# Designing a minibinder for a DUF3572 domain protein

The site on this DUF3572 domain-containing protein, from a Rhodospirillaceae bacterium, poses a mixed chemical problem. Its helices expose a strip of aliphatic side chains bordered by arginines and acidic residues, so a binder must cover a greasy surface while accommodating both charges.

Target sequence: MFNKALKSVSGRCLIQDIIMNEEQAKIVALRALAYLVRDEDVLQRFMDLSGSDAMDIRQRADDPAMLAGILDFFLGNEVQLLEMCEAMEIAVEEPACARRCLASGQYEEWS

Starting binder, 74 residues: QKLKKVSKFSKKKIVKKLIKFIKKILSAKAGGGAFSREERREMESLAEELESSDSPDAAEVGKEFLKIFKAAQQ

Predicted structure:
């Protein structure tokens, strides 16, 4: 267990030993994206679900909202999530932690 | 020995290299065809640079992208 709640704009899901800051969260999301693009069927499914095409993803690969959407795709697809984490040697809790860090700030649930 | 530390600047540099690399992959996929040999060589060179980096994070990323290229070829 390396998850520790930190009350800062970028440290919602903080792992001090891992230094899950904004850059690390982007790295996790970008590795997930790299895994996603290696499988054309998975990439196409993400594009269909998100309404993005490959150029949109390319243009916004540095956009935290796009990276959060990539993580959401995996977090909502447990089989894909586990396969991605195993292939990329990412701890299975890191995608959710990174997702929160990318949405950090004031992304509350809803009302 | 893995005491070669990744500086905090290296993490930002890794993010930039990852983004650049993924953008190149997606540009090729958006083109609907295989990479030209020059494009593939360039992408492999970038991934090899990452893999040979003293940064563990960069090296792992380079390895992952090289696997992606090999899978795409096969």
């Amino acid at each position: 267990m390396f998850n520790k709640a930190l009350k800062s704009v970028s440290g919602r899901c903080l792992i001090q030993d891992i230094i899950m800051n904004e850059e690390q969260a982007k790295i996790v999301a970008l590795r997930a994206l790299a895994y996603l693009v290696r499988d054309e069927d998975v990439l196409q499914r993400f594009m269909d679900l998100s309404g993005s095409d490959a150029m949109d993803i390319r243009q916004r690969a540095d956009d935290p909202a796009m990276l959060a959407g990539i993580l959401d795709f995996f977090l909502g697809n447990e089989v894909q999530l586990l396969e991605m984490c195993e292939a990329m040697e990412i701890a299975v809790e890191e995608p959710a932690c990174a997702r929160r860090c990318l949405a950090s700030g004031q992304y509350e649930e809803w009302s | 020995q893995k005491l070669k530390k990744v500086s905090k600047f290296s993490k930002k540099k890794i993010v930039k290299k990852l983004i650049k690399f993924i953008k190149k992959i997606l540009s090729a996929k958006a083109g609907g065809g295989a990479f030209s040999r020059e494009e593939r060589r360039e992408m492999e060179s970038l991934a090899e640079e990452l893999e040979s980096s003293d940064s563990p994070d960069a090296a792992e990323v380079g390895k992952e992208f090289l696997k992606i290229f090999k899978a795409a070829q096969q």

All structures and binding outcomes here are predicted by computation, and none is measured. The binder's first helix runs along the strip, with its third helix alongside. Each round makes replacements in the incumbent, the best design so far.

## The aliphatic strip and its borders

Round 1 makes L18M and E64Q, and the result is a better predicted binder that becomes the incumbent. Binder Met18 keeps leucine's contacts with target Ile27 and Leu30 and also reaches Arg31. Gln64 sheds a charge while staying against target Met88. Either replacement could be responsible.

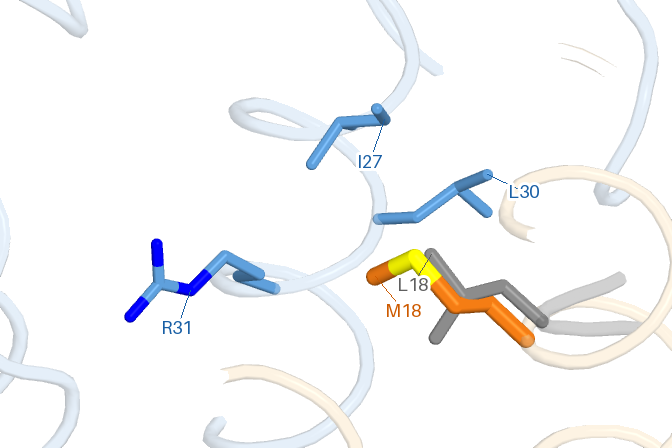
L18M beside target Ile27, Leu30 and Arg31, with the old side chain gray, the new one orange and target residues blue. Only one of the repeated predictions is pictured each time, with dashes for its possible hydrogen bonds; the description keeps to bonds found in a majority of the models.

Round 2 combines V15Y, K29E and K67Y, and ranks far worse. The model finds no reliable placement for the variant. Tyrosine may crowd the spot where binder Val15 meets target Lys26 and Leu30, but the replaced lysines also made hydrogen bonds, to the backbone of target Val37 and Ala87.

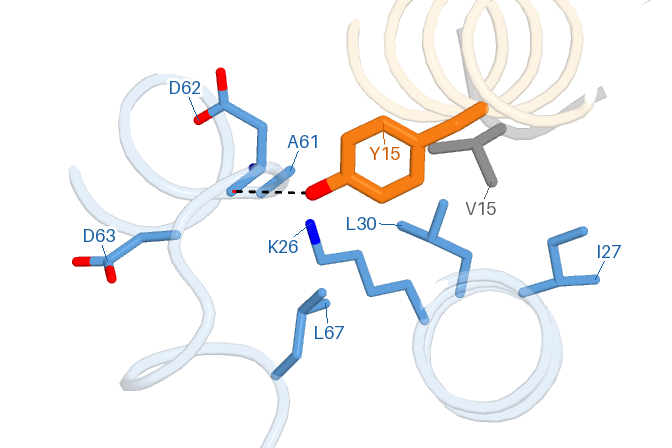
V15Y with target Lys26, Ile27, Leu30 and nearby residues.

In round 3, K23R with A72L is favored by the calculation, and both carry forward. Binder Lys23 merely rested against target Arg58. Arginine's broad guanidinium group adds hydrogen bonds to the backbone of target Arg58 and Gln59, plus a salt bridge with Asp62. That is the likelier source of the gain, since binder residue 72 has no lasting target contact.

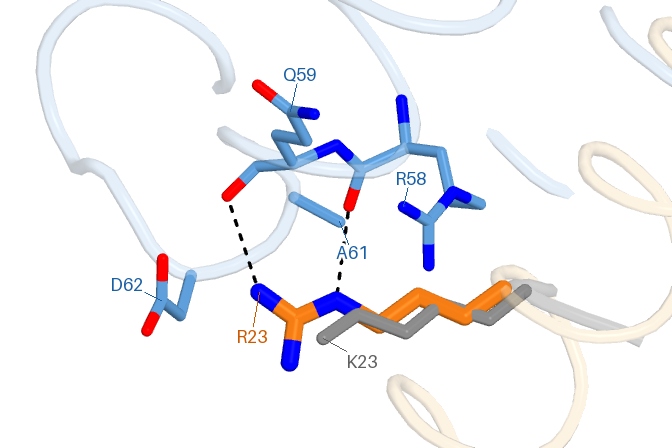
K23R with target Arg58, Gln59, Ala61 and Asp62.

V15L and S27G, in round 4, give a poorer predicted binder. Binder Leu15 gains target Glu23 but loses Leu30, while Gly27 lacks the hydroxyl that hydrogen-bonded to target Arg58. Glycine may also loosen the helix.

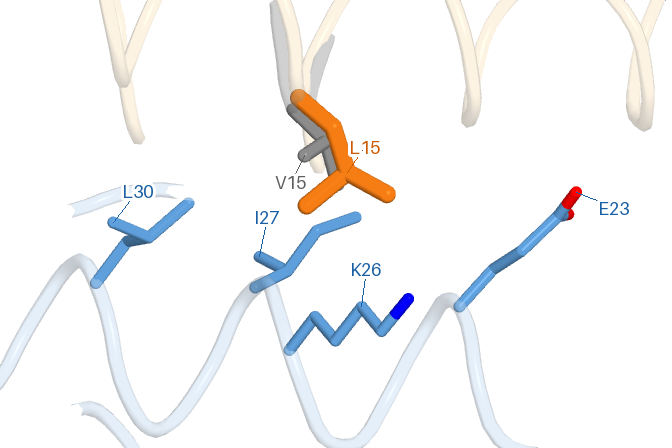
V15L with target Glu23, Lys26, Ile27 and Leu30.

## The Arg58–Asp62 and Glu89 edges

Round 5 brings R23K, E60K and Q64R, and the variant is less likely to bind, by the model. Binder Lys23 gives up arginine's hydrogen bonds and salt bridge. Lys60 only grazes target Arg31, while Arg64 bonds to the target's Ala87 backbone and pairs with Glu89. These new bonds apparently do not compensate.

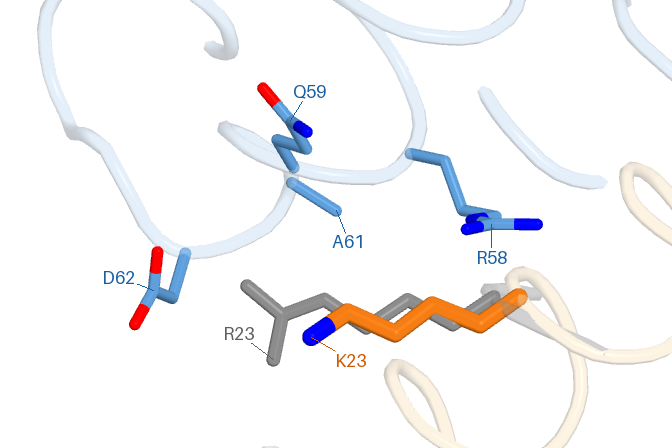
R23K with target Arg58, Gln59, Ala61 and Asp62.

The calculation disfavors round 6, which makes R23E, K29V and E60H. Binder Glu23 loses the same polar network, and Val29 cannot form lysine's salt bridge with target Glu40. Binder Ser27 also loses its hydrogen bond. His60 bonds to target Arg31 and Glu89 without rescuing the combination.

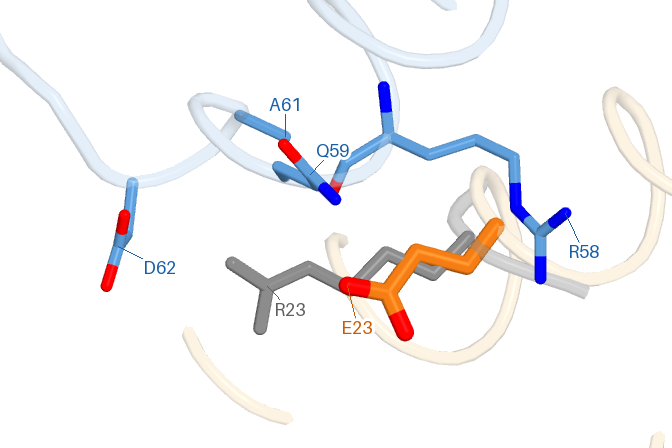
R23E with target Arg58, Gln59, Ala61 and Asp62.

## From Leu30 to Val37

With L26M and I68V, round 7 ranks about level, so the incumbent stays. Binder Met26 meets the same target residues as leucine: Val37, Ala54, Ile57 and Arg58. Val68 likewise keeps target Ala34 and Arg38. Both positions seem to tolerate a modest change in hydrophobic shape.

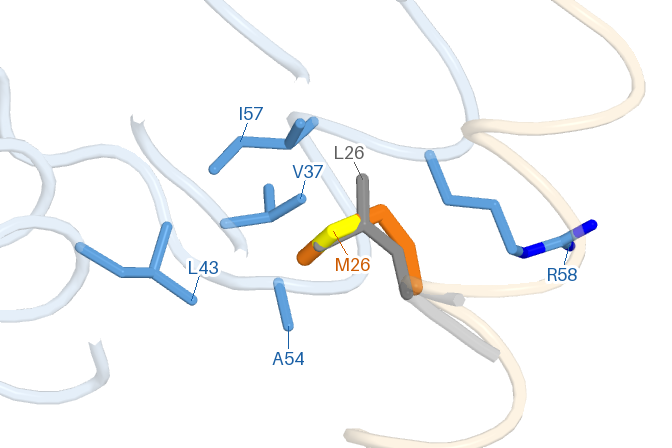
L26M with target Val37, Leu43, Ala54, Ile57 and Arg58.

Round 8 pairs M18W with F65K and is expected to be a much weaker binder. The binder's bulky Trp18 reaches target Ala34 but leaves Ile27, and Lys65 loses phenylalanine's contact with Ala34. A rigid ring and a new charge may both disturb the packing between the binder's helices.

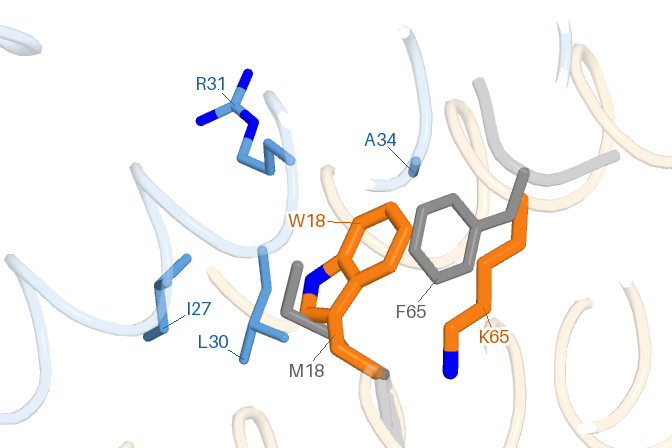
M18W and F65K with target Ile27, Leu30, Arg31 and Ala34.

I22A and R23S make round 9 far less likely to bind, by the model, which yields no trustworthy complex. Alanine is probably too short to fill binder Ile22's place against target Leu30, Leu33 and Ala34, and serine too short to reproduce the bonds of binder Arg23.

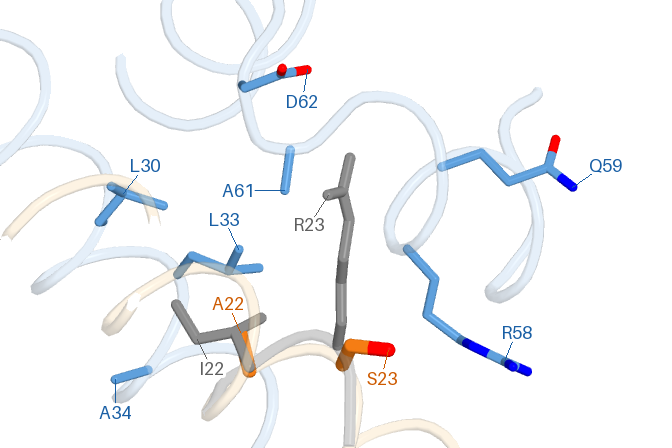
I22A and R23S with target Leu30, Leu33, Ala34, Arg58 and Asp62.

Round 10 repeats R23S, now with I25Y, and ranks worse. Binder Ser23 only brushes target Arg58, Ser27 loses its hydrogen bond, and Tyr25 keeps isoleucine's contact with target Val37. The smaller setback suggests that I22A accounts for much of the damage in round 9.

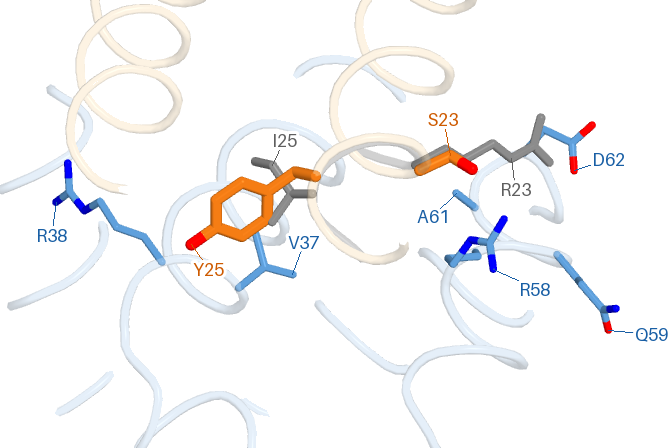
R23S and I25Y with target Val37, Arg38, Arg58 and Asp62.

In round 11, I22R and Q64M produce a far poorer predicted binder with no dependable binding arrangement. Burying arginine's charge against target Leu30, Leu33 and Ala34 is the plausible cause, although replacing binder Gln64 beside target Met88 may contribute.

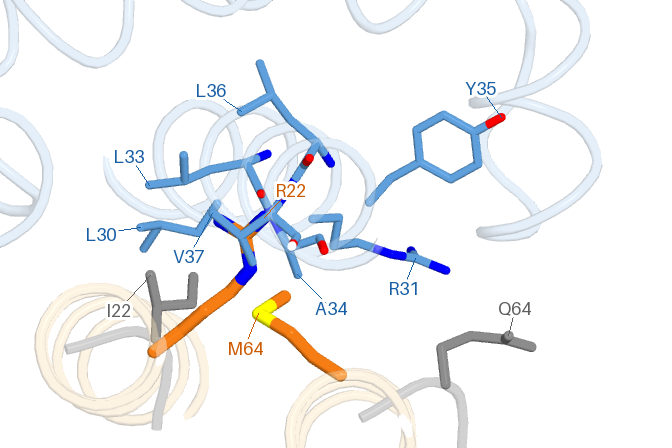
I22R and Q64M laid onto the earlier design's pose, near target Leu30, Leu33 and Ala34.

## From Glu23 along the strip

Round 12 makes K11R and F65V, a pair the calculation disfavors. Binder Arg11 still touches target Glu23, Gln24 and Ile27 but loses lysine's hydrogen bond to Gln24. Val65 no longer reaches target Ala34, and binder Met18 slips off target Ile27, suggesting a looser fit.

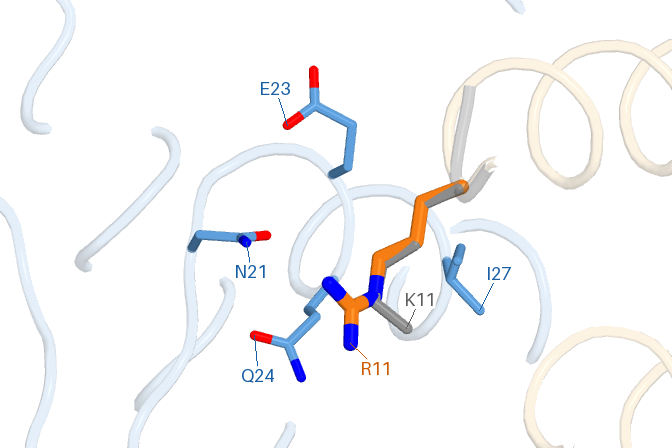
K11R with target Asn21, Glu23, Gln24 and Ile27.

I19Q, I22L and D57S leave the ranking essentially unchanged in round 13, and none is kept. Binder Leu22 preserves isoleucine's contacts. Gln19 loses target Ala61 but retains Leu30 and Asp62, so this border position seems to accept a polar group. Ser57 gives up only a glancing contact with target Gln24.

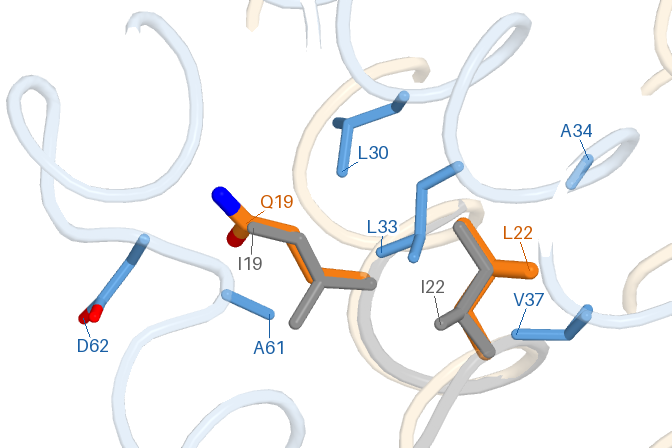
I19Q and I22L with target Leu30, Leu33, Ala34, Ala61 and Asp62.

Round 14, V15I with A71I, is expected to be a stronger binder and becomes the incumbent. Binder Ile15 adds target Glu23 while retaining Lys26, Ile27 and Leu30, the contact that Leu15 lost. Isoleucine may succeed by extending valine's branched shape. Ile71 just reaches target Arg38 and could share the credit.

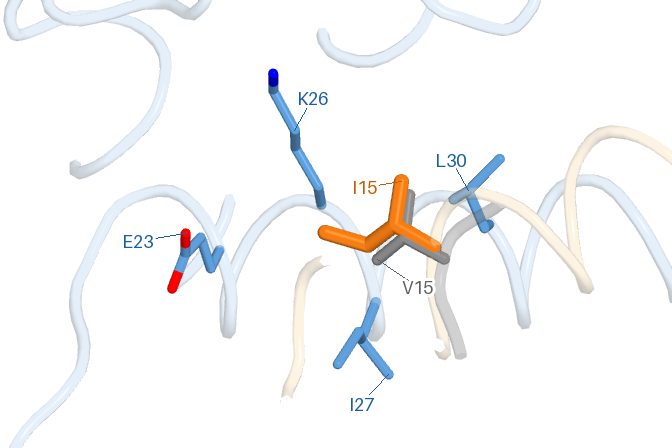
V15I with target Glu23, Lys26, Ile27 and Leu30.

Round 15 introduces K12R, I22M and E60R, and is about as likely to bind, by the model; the incumbent stands. Binder Met22 trades target Leu30 for Val37, and Arg12 loosens the contact with target Glu23. Arg60 swaps a like-charge neighbor, target Glu89, for another, Arg31. Binder Gln64 gains hydrogen bonds, perhaps offsetting the losses.

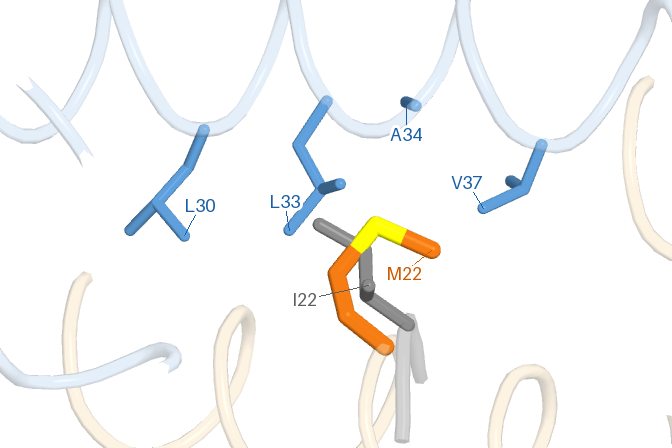
I22M with target Leu30, Leu33, Ala34 and Val37.

I19F, I22M and S27D rank far worse in round 16. Binder Phe19 adds target Leu67, Met22 again trades Leu30 for Val37, and Asp27 forms a salt bridge with target Arg58. However, binder Lys11 and Ile14 leave target Ile27, and Ile15 leaves Leu30. Since Met22 was tolerated before, the ring or the aspartate may be displacing the helix.

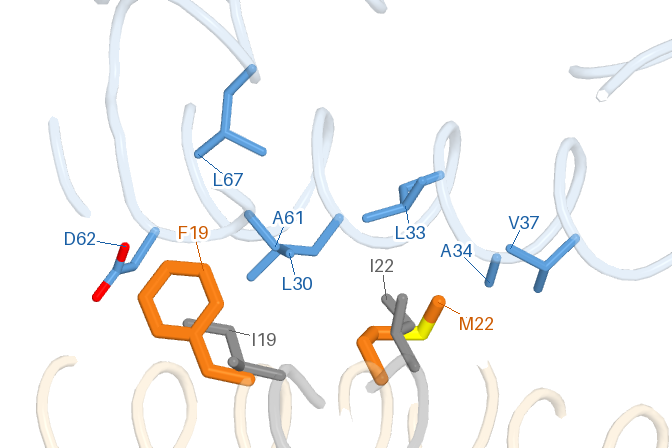
I19F and I22M with target Leu30, Val37, Ala61, Asp62 and Leu67.

Round 17 makes I22L, E44L and I68V, giving a better predicted binder and a new incumbent. The contacts do not explain the gain. Binder Leu22 keeps the same partners, and Val68 retains target Arg38 but loses Ala34 and Met88. Leu44, on the second helix, has no persistent target contact, so any benefit from it is presumably indirect.

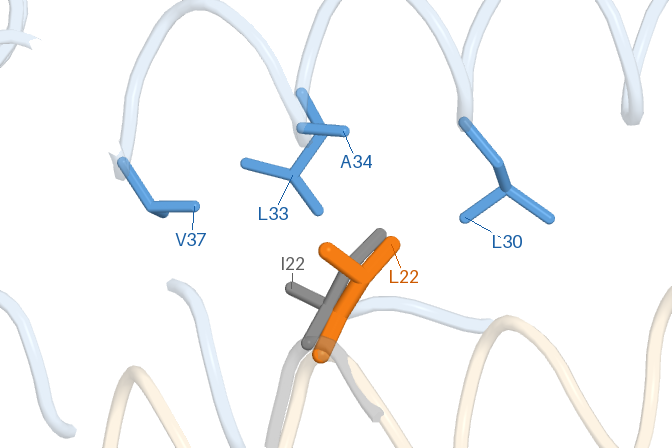
I22L with target Leu30, Leu33, Ala34 and Val37.

The calculation strongly disfavors round 18's I15V, L22A and K67Q. Binder Val15 loses target Leu30, Ala22 scarcely reaches Leu33, and Gln67 drops the salt bridge with target Glu89. Binder Val61 and Phe65 also lose contact. Valine served at position 15 earlier, so the cavity at 22 is the leading suspect.

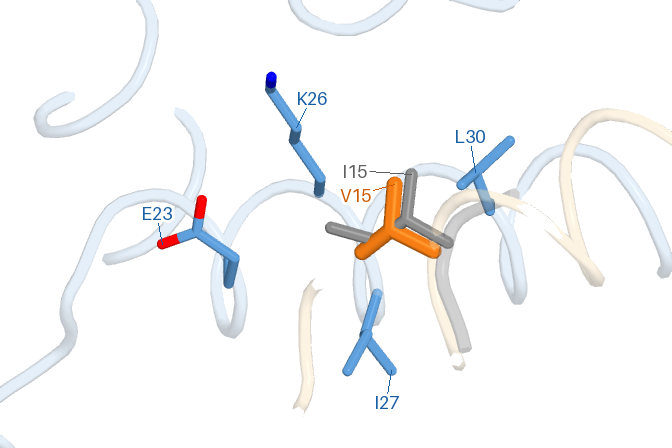
I15V with target Glu23, Lys26, Ile27 and Leu30.

## The whole interface

The best design overall comes from round 17. It carries V15I, L18M, I22L, K23R, E44L, E64Q, I68V, A71I and A72L, ranks far better than the start, and has a confidently predicted interface.

Final binder: QKLKKVSKFSKKKIIKKMIKFLRKILSAKAGGGAFSREERREMLSLAEELESSDSPDAAEVGKQFLKVFKILQQ

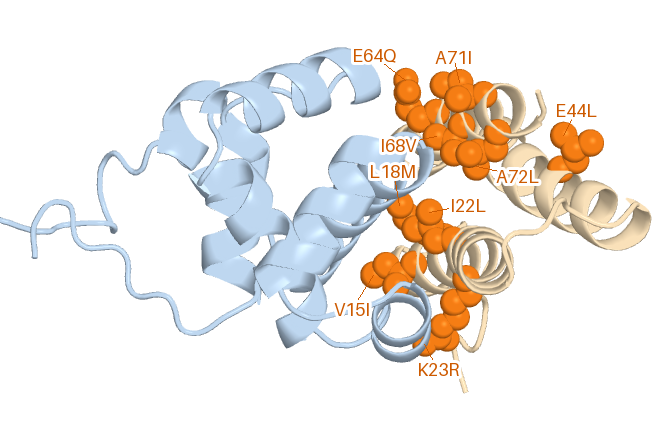
The final complex, with the target pale blue, the binder pale orange and side chains that differ from the start as orange spheres.

The predictions favor a row of medium-sized hydrophobic side chains on the binder's first helix: isoleucine at 15 and methionine at 18 over target Ile27 and Leu30, leucine or isoleucine at 22 against Leu30, Leu33 and Ala34, and leucine or methionine at 26 between Val37 and Ile57. At the borders, they favor binder Arg23 bonding to the target's Arg58 and Gln59 backbone and to Asp62, Ser27 beside target Arg58, and lysines at 11, 29 and 67. On the third helix, binder Phe65 covers target Ala34.

Because the replacements came in groups, individual preferences remain inferences. The patterns to avoid are alanine or arginine at binder position 22, loss of Arg23 or Phe65, and aromatic rings at 15, 18 or 19. Added salt bridges do not reliably improve the prediction when packing along the strip or the Arg23 network is lost.